The target is a DinB-like domain-containing protein from the Bacteroidota/Chlorobiota group.

Target sequence: MTARPRPEEYAPFYAGYIDAVPDVDLFETLETQPVELDQLLAEADPDYAYEPGKWAVLQVIQHMADTERVFAFRALWWARGETSPLAGFDQDDWMPHAPEQSLGEAFTEFLAIRASTLALFQPLAPEAWGRGGEASGHHMTVRAAAWVLAGHVEHHTRILRERYGLG

Starting minibinder: SVAEEILEFMKKVGAFSEKELAEFEEDAKGFSEAQLVFLLLVLRRNKEQGYSPEQIKGIALSIVEIFKIENANK

Co-folded model of the target and the binder:
Amino acid sequence: MTARPRPEEYAPFYAGYIDAVPDVDLFETLETQPVELDQLLAEADPDYAYEPGKWAVLQVIQHMADTERVFAFRALWWARGETSPLAGFDQDDWMPHAPEQSLGEAFTEFLAIRASTLALFQPLAPEAWGRGGEASGHHMTVRAAAWVLAGHVEHHTRILRERYGLG
Amino acid sequence: SVAEEILEFMKKVGAFSEKELAEFEEDAKGFSEAQLVFLLLVLRRNKEQGYSPEQIKGIALSIVEIFKIENANK
């Protein structure tokens, strides 16, 4: 039921995110990712950035939460049969408007978003996964949106581990 | 076990009836390790952020229902 999207279901830009998702059931990945992220954040300095001009740890978590909401909304839009094109977003334009939060608050928000993501995808009819439309001028299916949001978390978890030295 | 940790957590929260605790104990037998660890994490972090016992109960029962649907679809 949770087969990977085929290449025609997404713009090539997203291939790296989709390829980062483990070859296990998508829902298992969605349930496991928050646990791995929590372990990385256990002793994190929320204000640390590995270079000037890079996001602090807190901002990375806020970005992950924002991106999941965007891709979950796109999936909802297309799953409900909507065909009007959707806008893209620029994470650098959003970040100055991010709320003041502790790392704990931001991560707890991410957990709530992930629970909502699970609730969105679990009851979808099989045919809904193949529906799609345009966002940022590129075609994408519900299935591809689900893999992209999972892969985006994989990507940033790896960055937190490798560049921020967490875990 | 993780299910036992969740049950102990739920007992300490105090908003769950004996029937709800028994229902969770039975439902949890069908949950994967990943599902159980996710649920425990959500409950712990919400308590740390000051959510009320009633809010924690609502979140727990909602996630339990999500997992029951997931497992029924397999």

Every structure and every statement about binding here comes from computation, and none from experiment.

## Round 1: E70Q

Binder E70, on helix 4, lies against the target's F27 and Q122, close to the like charges of D25 and E31. With E70Q, the modelled interaction gets much weaker.

The glutamine keeps both packing partners and hydrogen bonds to target E31, which binder Q35 now touches too. However, binder F38 leaves E31, and binder N73 loses its hydrogen bond to the Q122 backbone. Any relief of charge repulsion seems outweighed by these shifts, and E70 stays.

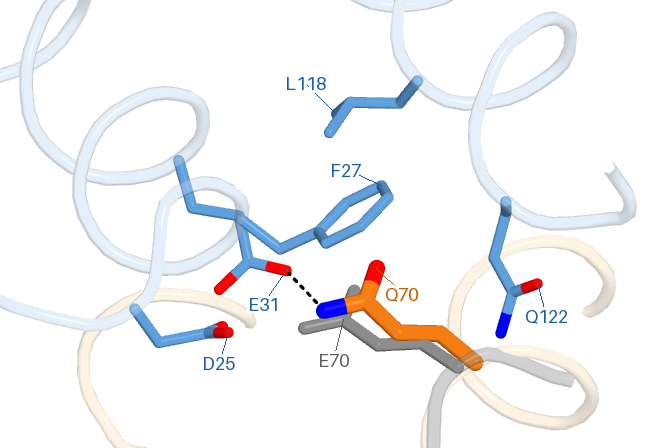
E70Q near target D25, F27, E31, L118 and Q122, with the old side chain gray, the new one orange and target residues blue. Each close-up shows one of several predicted models, with close polar atoms joined by dashes; some don't hold up in repeat predictions, and the text doesn't count them.

## Round 2: I66T

Also on helix 4, binder I66 rests on the target's L118 and A119. Threonine here strengthens the modelled interaction, and I66T enters the working design.

T66 keeps L118 and trades A119 for Q122, while binder I63 gains contact with target A115. A smaller, partly polar side chain may suit this border between leucine and glutamine, letting the helix settle against the target.

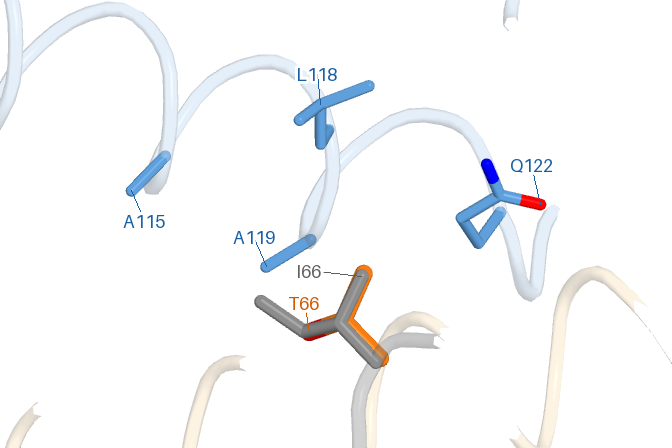
I66T with target A115, L118, A119 and Q122.

## Round 3: E70Q

E70Q is now tried alongside T66, where the glutamate has its earlier neighbors plus a hydrogen bond to target Q122. Once again the modelled interaction is far weaker.

Q70 still touches F27 and Q122, but the hydrogen bond is gone, and binder R45 slips off target F107. The contacts lost differ between the two attempts, so the cause is uncertain. Glutamate is retained despite its acidic surroundings.

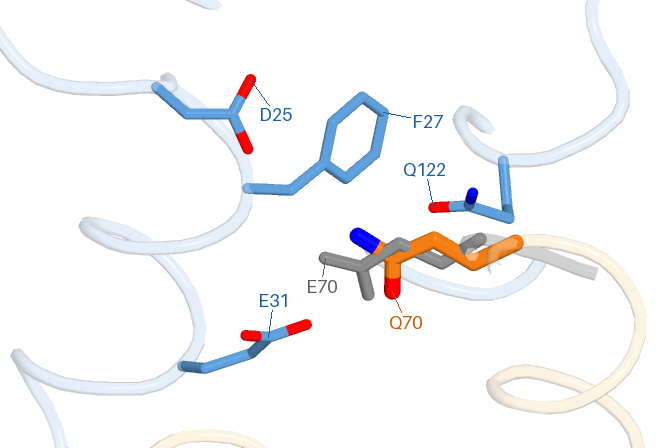
E70Q in the T66 design, beside target D25, F27, E31 and Q122.

## Round 4: Q49W

Binder Q49, on helix 3, lies across the target's G104, E105 and T108. Q49W brings a large drop in predicted binding and is set aside.

The tryptophan touches G104 and E105 but misses T108, and binder R45 loses target F107. A rigid indole probably fits this polar patch less well than a slim, flexible glutamine.

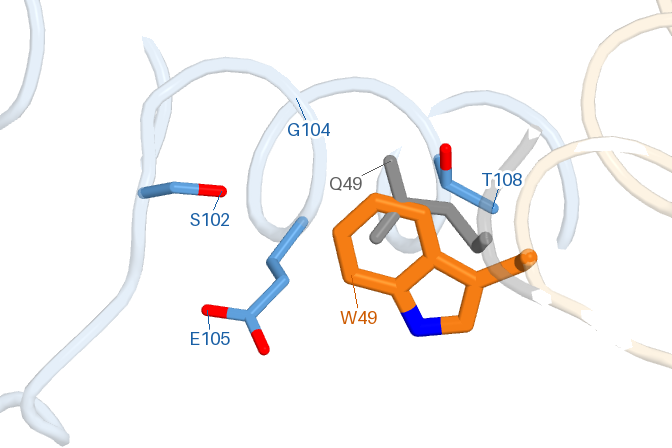
Q49W with target S102, G104, E105 and T108.

## Round 5: R45S

Binder R45 forms a salt bridge with target D38 and leans on F107 and L111. When serine replaces it, the modelled interaction weakens sharply, so the arginine stays.

The variant cannot be placed reliably on the target, which leaves no new contacts to read. Serine presumably falls short twice over, lacking both the positive charge and the long aliphatic stem that covers hydrophobic surface.

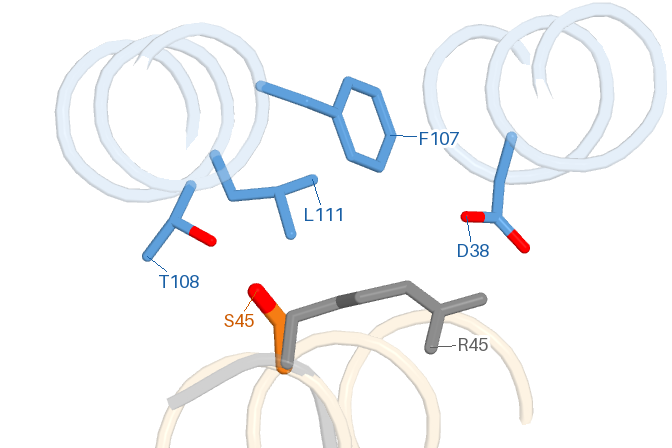
R45S laid onto the earlier design's pose, with target D38, F107, T108 and L111.

## Round 6: A34P

Binder A34, on helix 3, only grazes the target's E28, E31 and T32. A34P leaves the modelled interaction essentially unchanged and is not kept.

The proline sits against E28. It usually disrupts helices, but this position is probably close enough to the start of helix 3 to accommodate it.

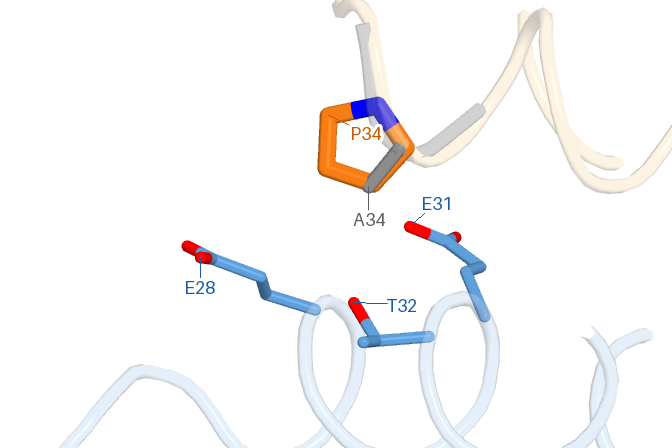
A34P facing target E28, E31 and T32.

## Round 7: I69T

On helix 4, binder I69 contacts target Q122. Predicted binding holds about steady with I69T, and the working design keeps isoleucine.

Threonine maintains the Q122 contact and adds P123, in a target loop. This edge of the site appears indifferent to which of these branched side chains it meets.

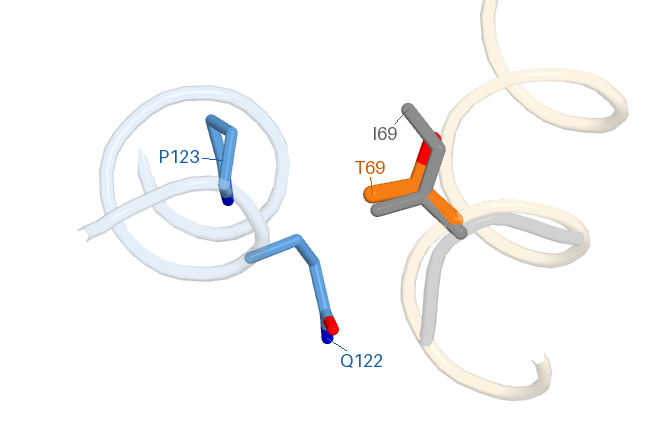
I69T beside target Q122 and P123.

## Round 8: N46F

Binder N46, on helix 3, makes only glancing contact with target T108. The modelled interaction gets stronger with N46F, which joins I66T in the working design.

The ring settles onto T108 and A112, although binder R45 gives up target F107. These small target residues likely leave a shallow, partly nonpolar shelf that phenylalanine can cover and asparagine cannot.

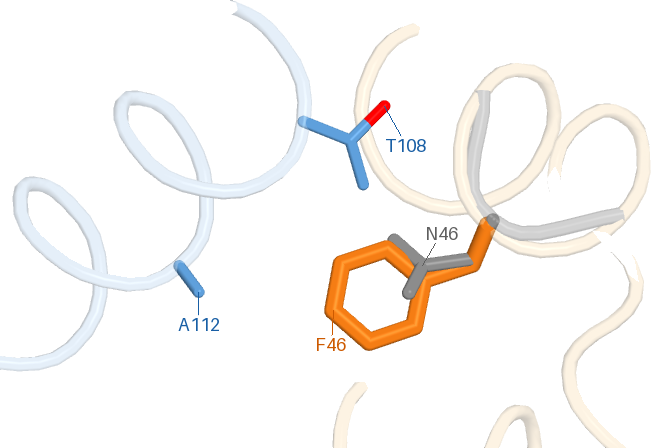
N46F with target T108 and A112.

## Round 9: K74Y

The binder's C-terminal K74 just brushes target D25. Swapping in tyrosine weakens the modelled interaction, so lysine remains.

Y74 hydrogen bonds to D25, and binder E70 gains a backbone hydrogen bond with target Q122, so the contacts do not explain the decline. Losing a positive charge near an acidic patch may be the cost.

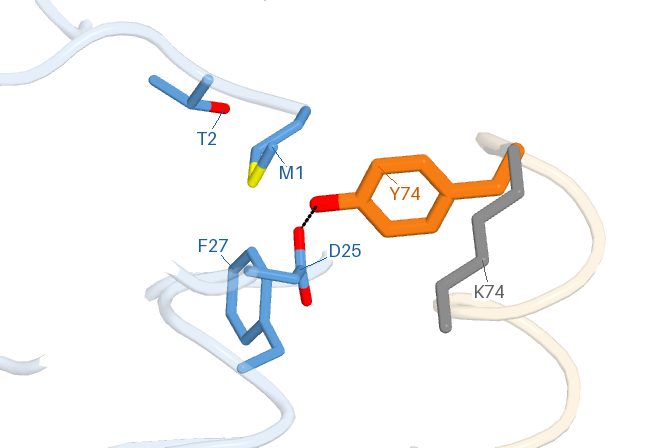
K74Y near target M1, T2, D25 and F27.

## Round 10: Q35N

Binder Q35, on helix 3, has only a faint contact with target E31. Shortening it to asparagine makes no appreciable difference to predicted binding, and the mutation is dropped.

N35 does hydrogen bond to E31. Such a bond at the rim may do little more than replace one to water.

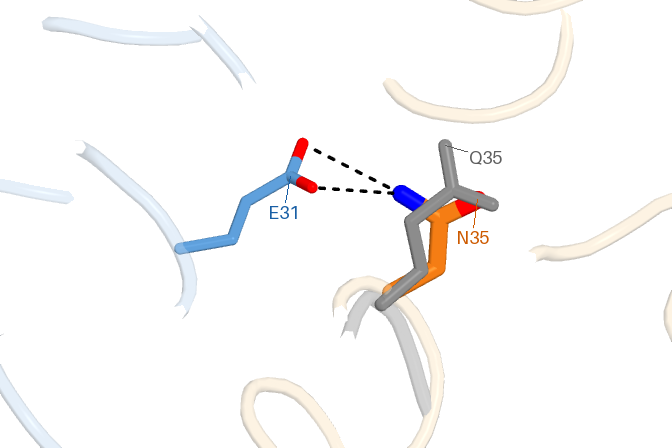
Q35N opposite target E31.

## Round 11: Q35T

The same binder glutamine, still at the fringe of target E31, now becomes threonine. This time the modelled interaction is much weaker, and Q35 stays.

T35 also hydrogen bonds to E31, but binder F38 loses target A115, L41 loses target F107, and E70 loses its hydrogen bond to target Q122. Threonine branches next to the backbone, unlike glutamine or asparagine, and may nudge helix 3 out of position.

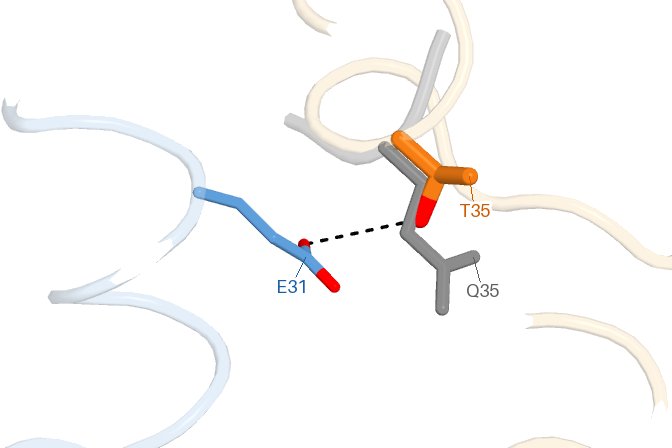
Q35T opposite target E31.

## Round 12: F38N

Binder F38, on helix 3, nestles among the target's E31, P34, R114, A115 and L118. F38N causes a steep loss in predicted binding and is discarded.

Asparagine holds on to E31 alone, hydrogen bonding to its backbone, and binder L41 comes away from target F107. A small polar group probably leaves this largely nonpolar hollow unfilled.

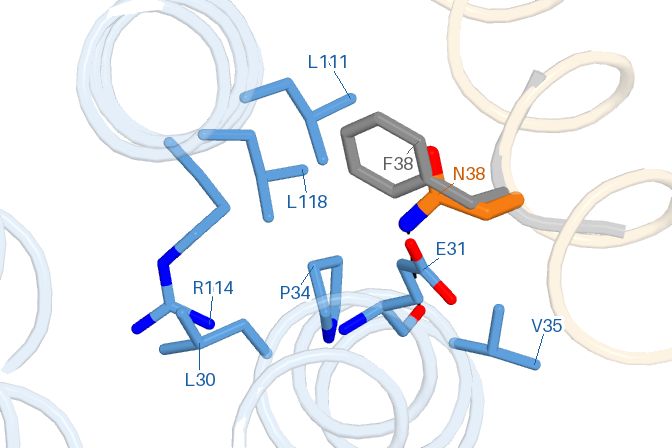
F38N among target L30, E31, P34, V35, L111, R114 and L118.

## Round 13: F46A

Binder F46 covers the target's T108 and A112. Cut back to alanine, it gives a far weaker modelled interaction, so phenylalanine stays.

A46 makes no lasting contact with the target. Together with round 8, this suggests that the position needs reach as well as nonpolar character.

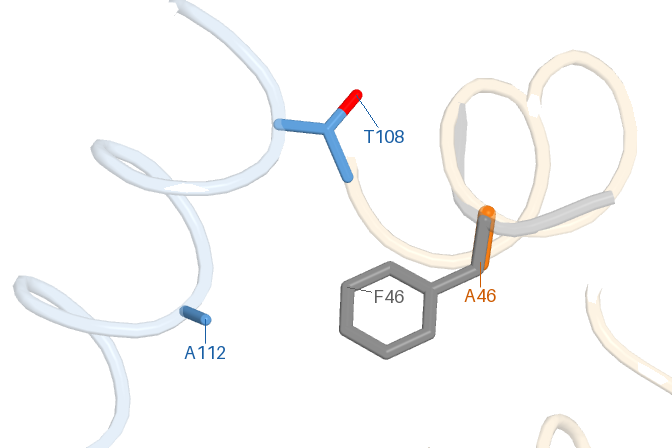
F46A with target T108 and A112.

## Round 14: A34T

Binder A34, on the outskirts of target E28, E31 and T32, is changed to threonine. The modelled interaction comes out about the same, and the working design is unaltered.

T34 touches E31, while binder F38 loses target A115. With alanine, proline and threonine faring alike, this position seems to contribute little.

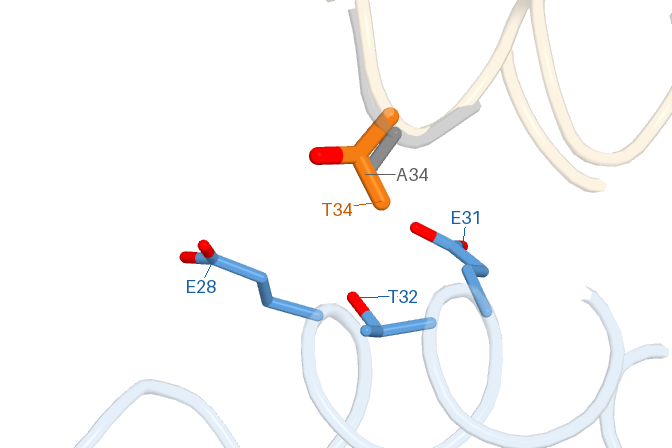
A34T facing target E28, E31 and T32.

## Round 15: F38L

F38L puts leucine in place of the binder ring that spans target E31, P34, R114, A115 and L118. The modelled interaction weakens, though less than with asparagine, and F38 is kept.

L38 retains E31 and P34 but loses the other side of the hollow, while binder V42 picks up target L111. Leucine seems to offer suitable chemistry without enough size to bridge the two target helices.

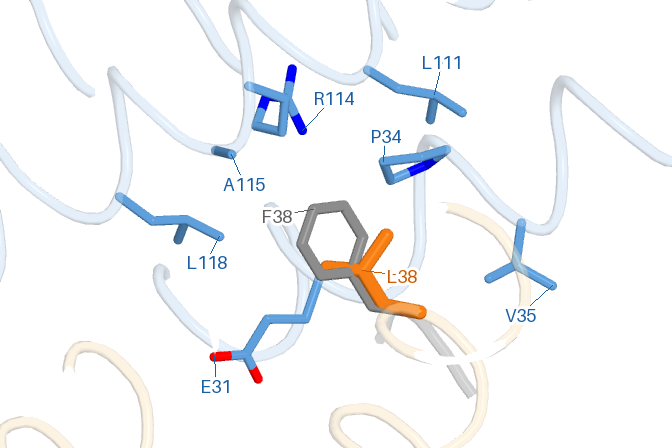
F38L among target E31, P34, V35, L111, R114, A115 and L118.

## The resulting design

The best design carries I66T + N46F. Its modelled interaction is much stronger than that of the starting binder, and its interface is predicted with confidence.

Final sequence: SVAEEILEFMKKVGAFSEKELAEFEEDAKGFSEAQLVFLLLVLRRFKEQGYSPEQIKGIALSIVETFKIENANK

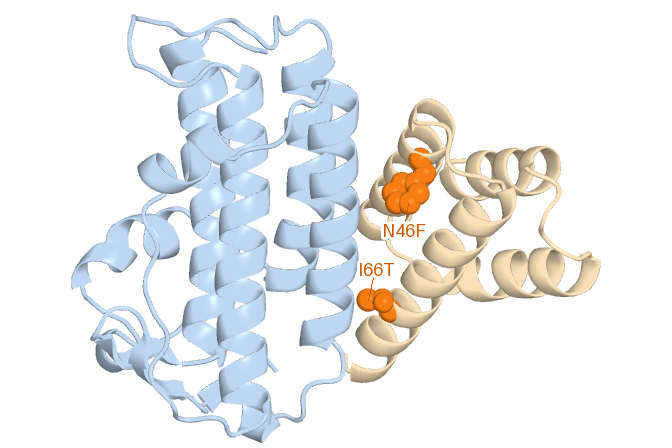
The whole final complex, with the target pale blue, the binder pale orange and the side chains that differ from the start as orange spheres.

## What this target wants

On binder helix 3, the predictions favor a large aromatic at 38, spanning target P34 to L118, and another at 46, over target T108 and A112. They also favor arginine at 45, paired with target D38, and glutamine over tryptophan at 49. Binder V37 and L41 add hydrophobic contact around target V35, though neither was varied.

On helix 4, they favor threonine over isoleucine at 66, beside target L118 and Q122, and glutamate over glutamine at 70, with lysine preferred to tyrosine at the C-terminus. Positions 34 and 69 tolerate the replacements tried.

The changes to avoid, by these predictions, are shrinking binder F38, R45 or F46 and placing threonine at 35. New hydrogen bonds at the rim bring no predicted gain on their own, and the computed improvements come instead with better packing against the target helix running from T108 to Q122.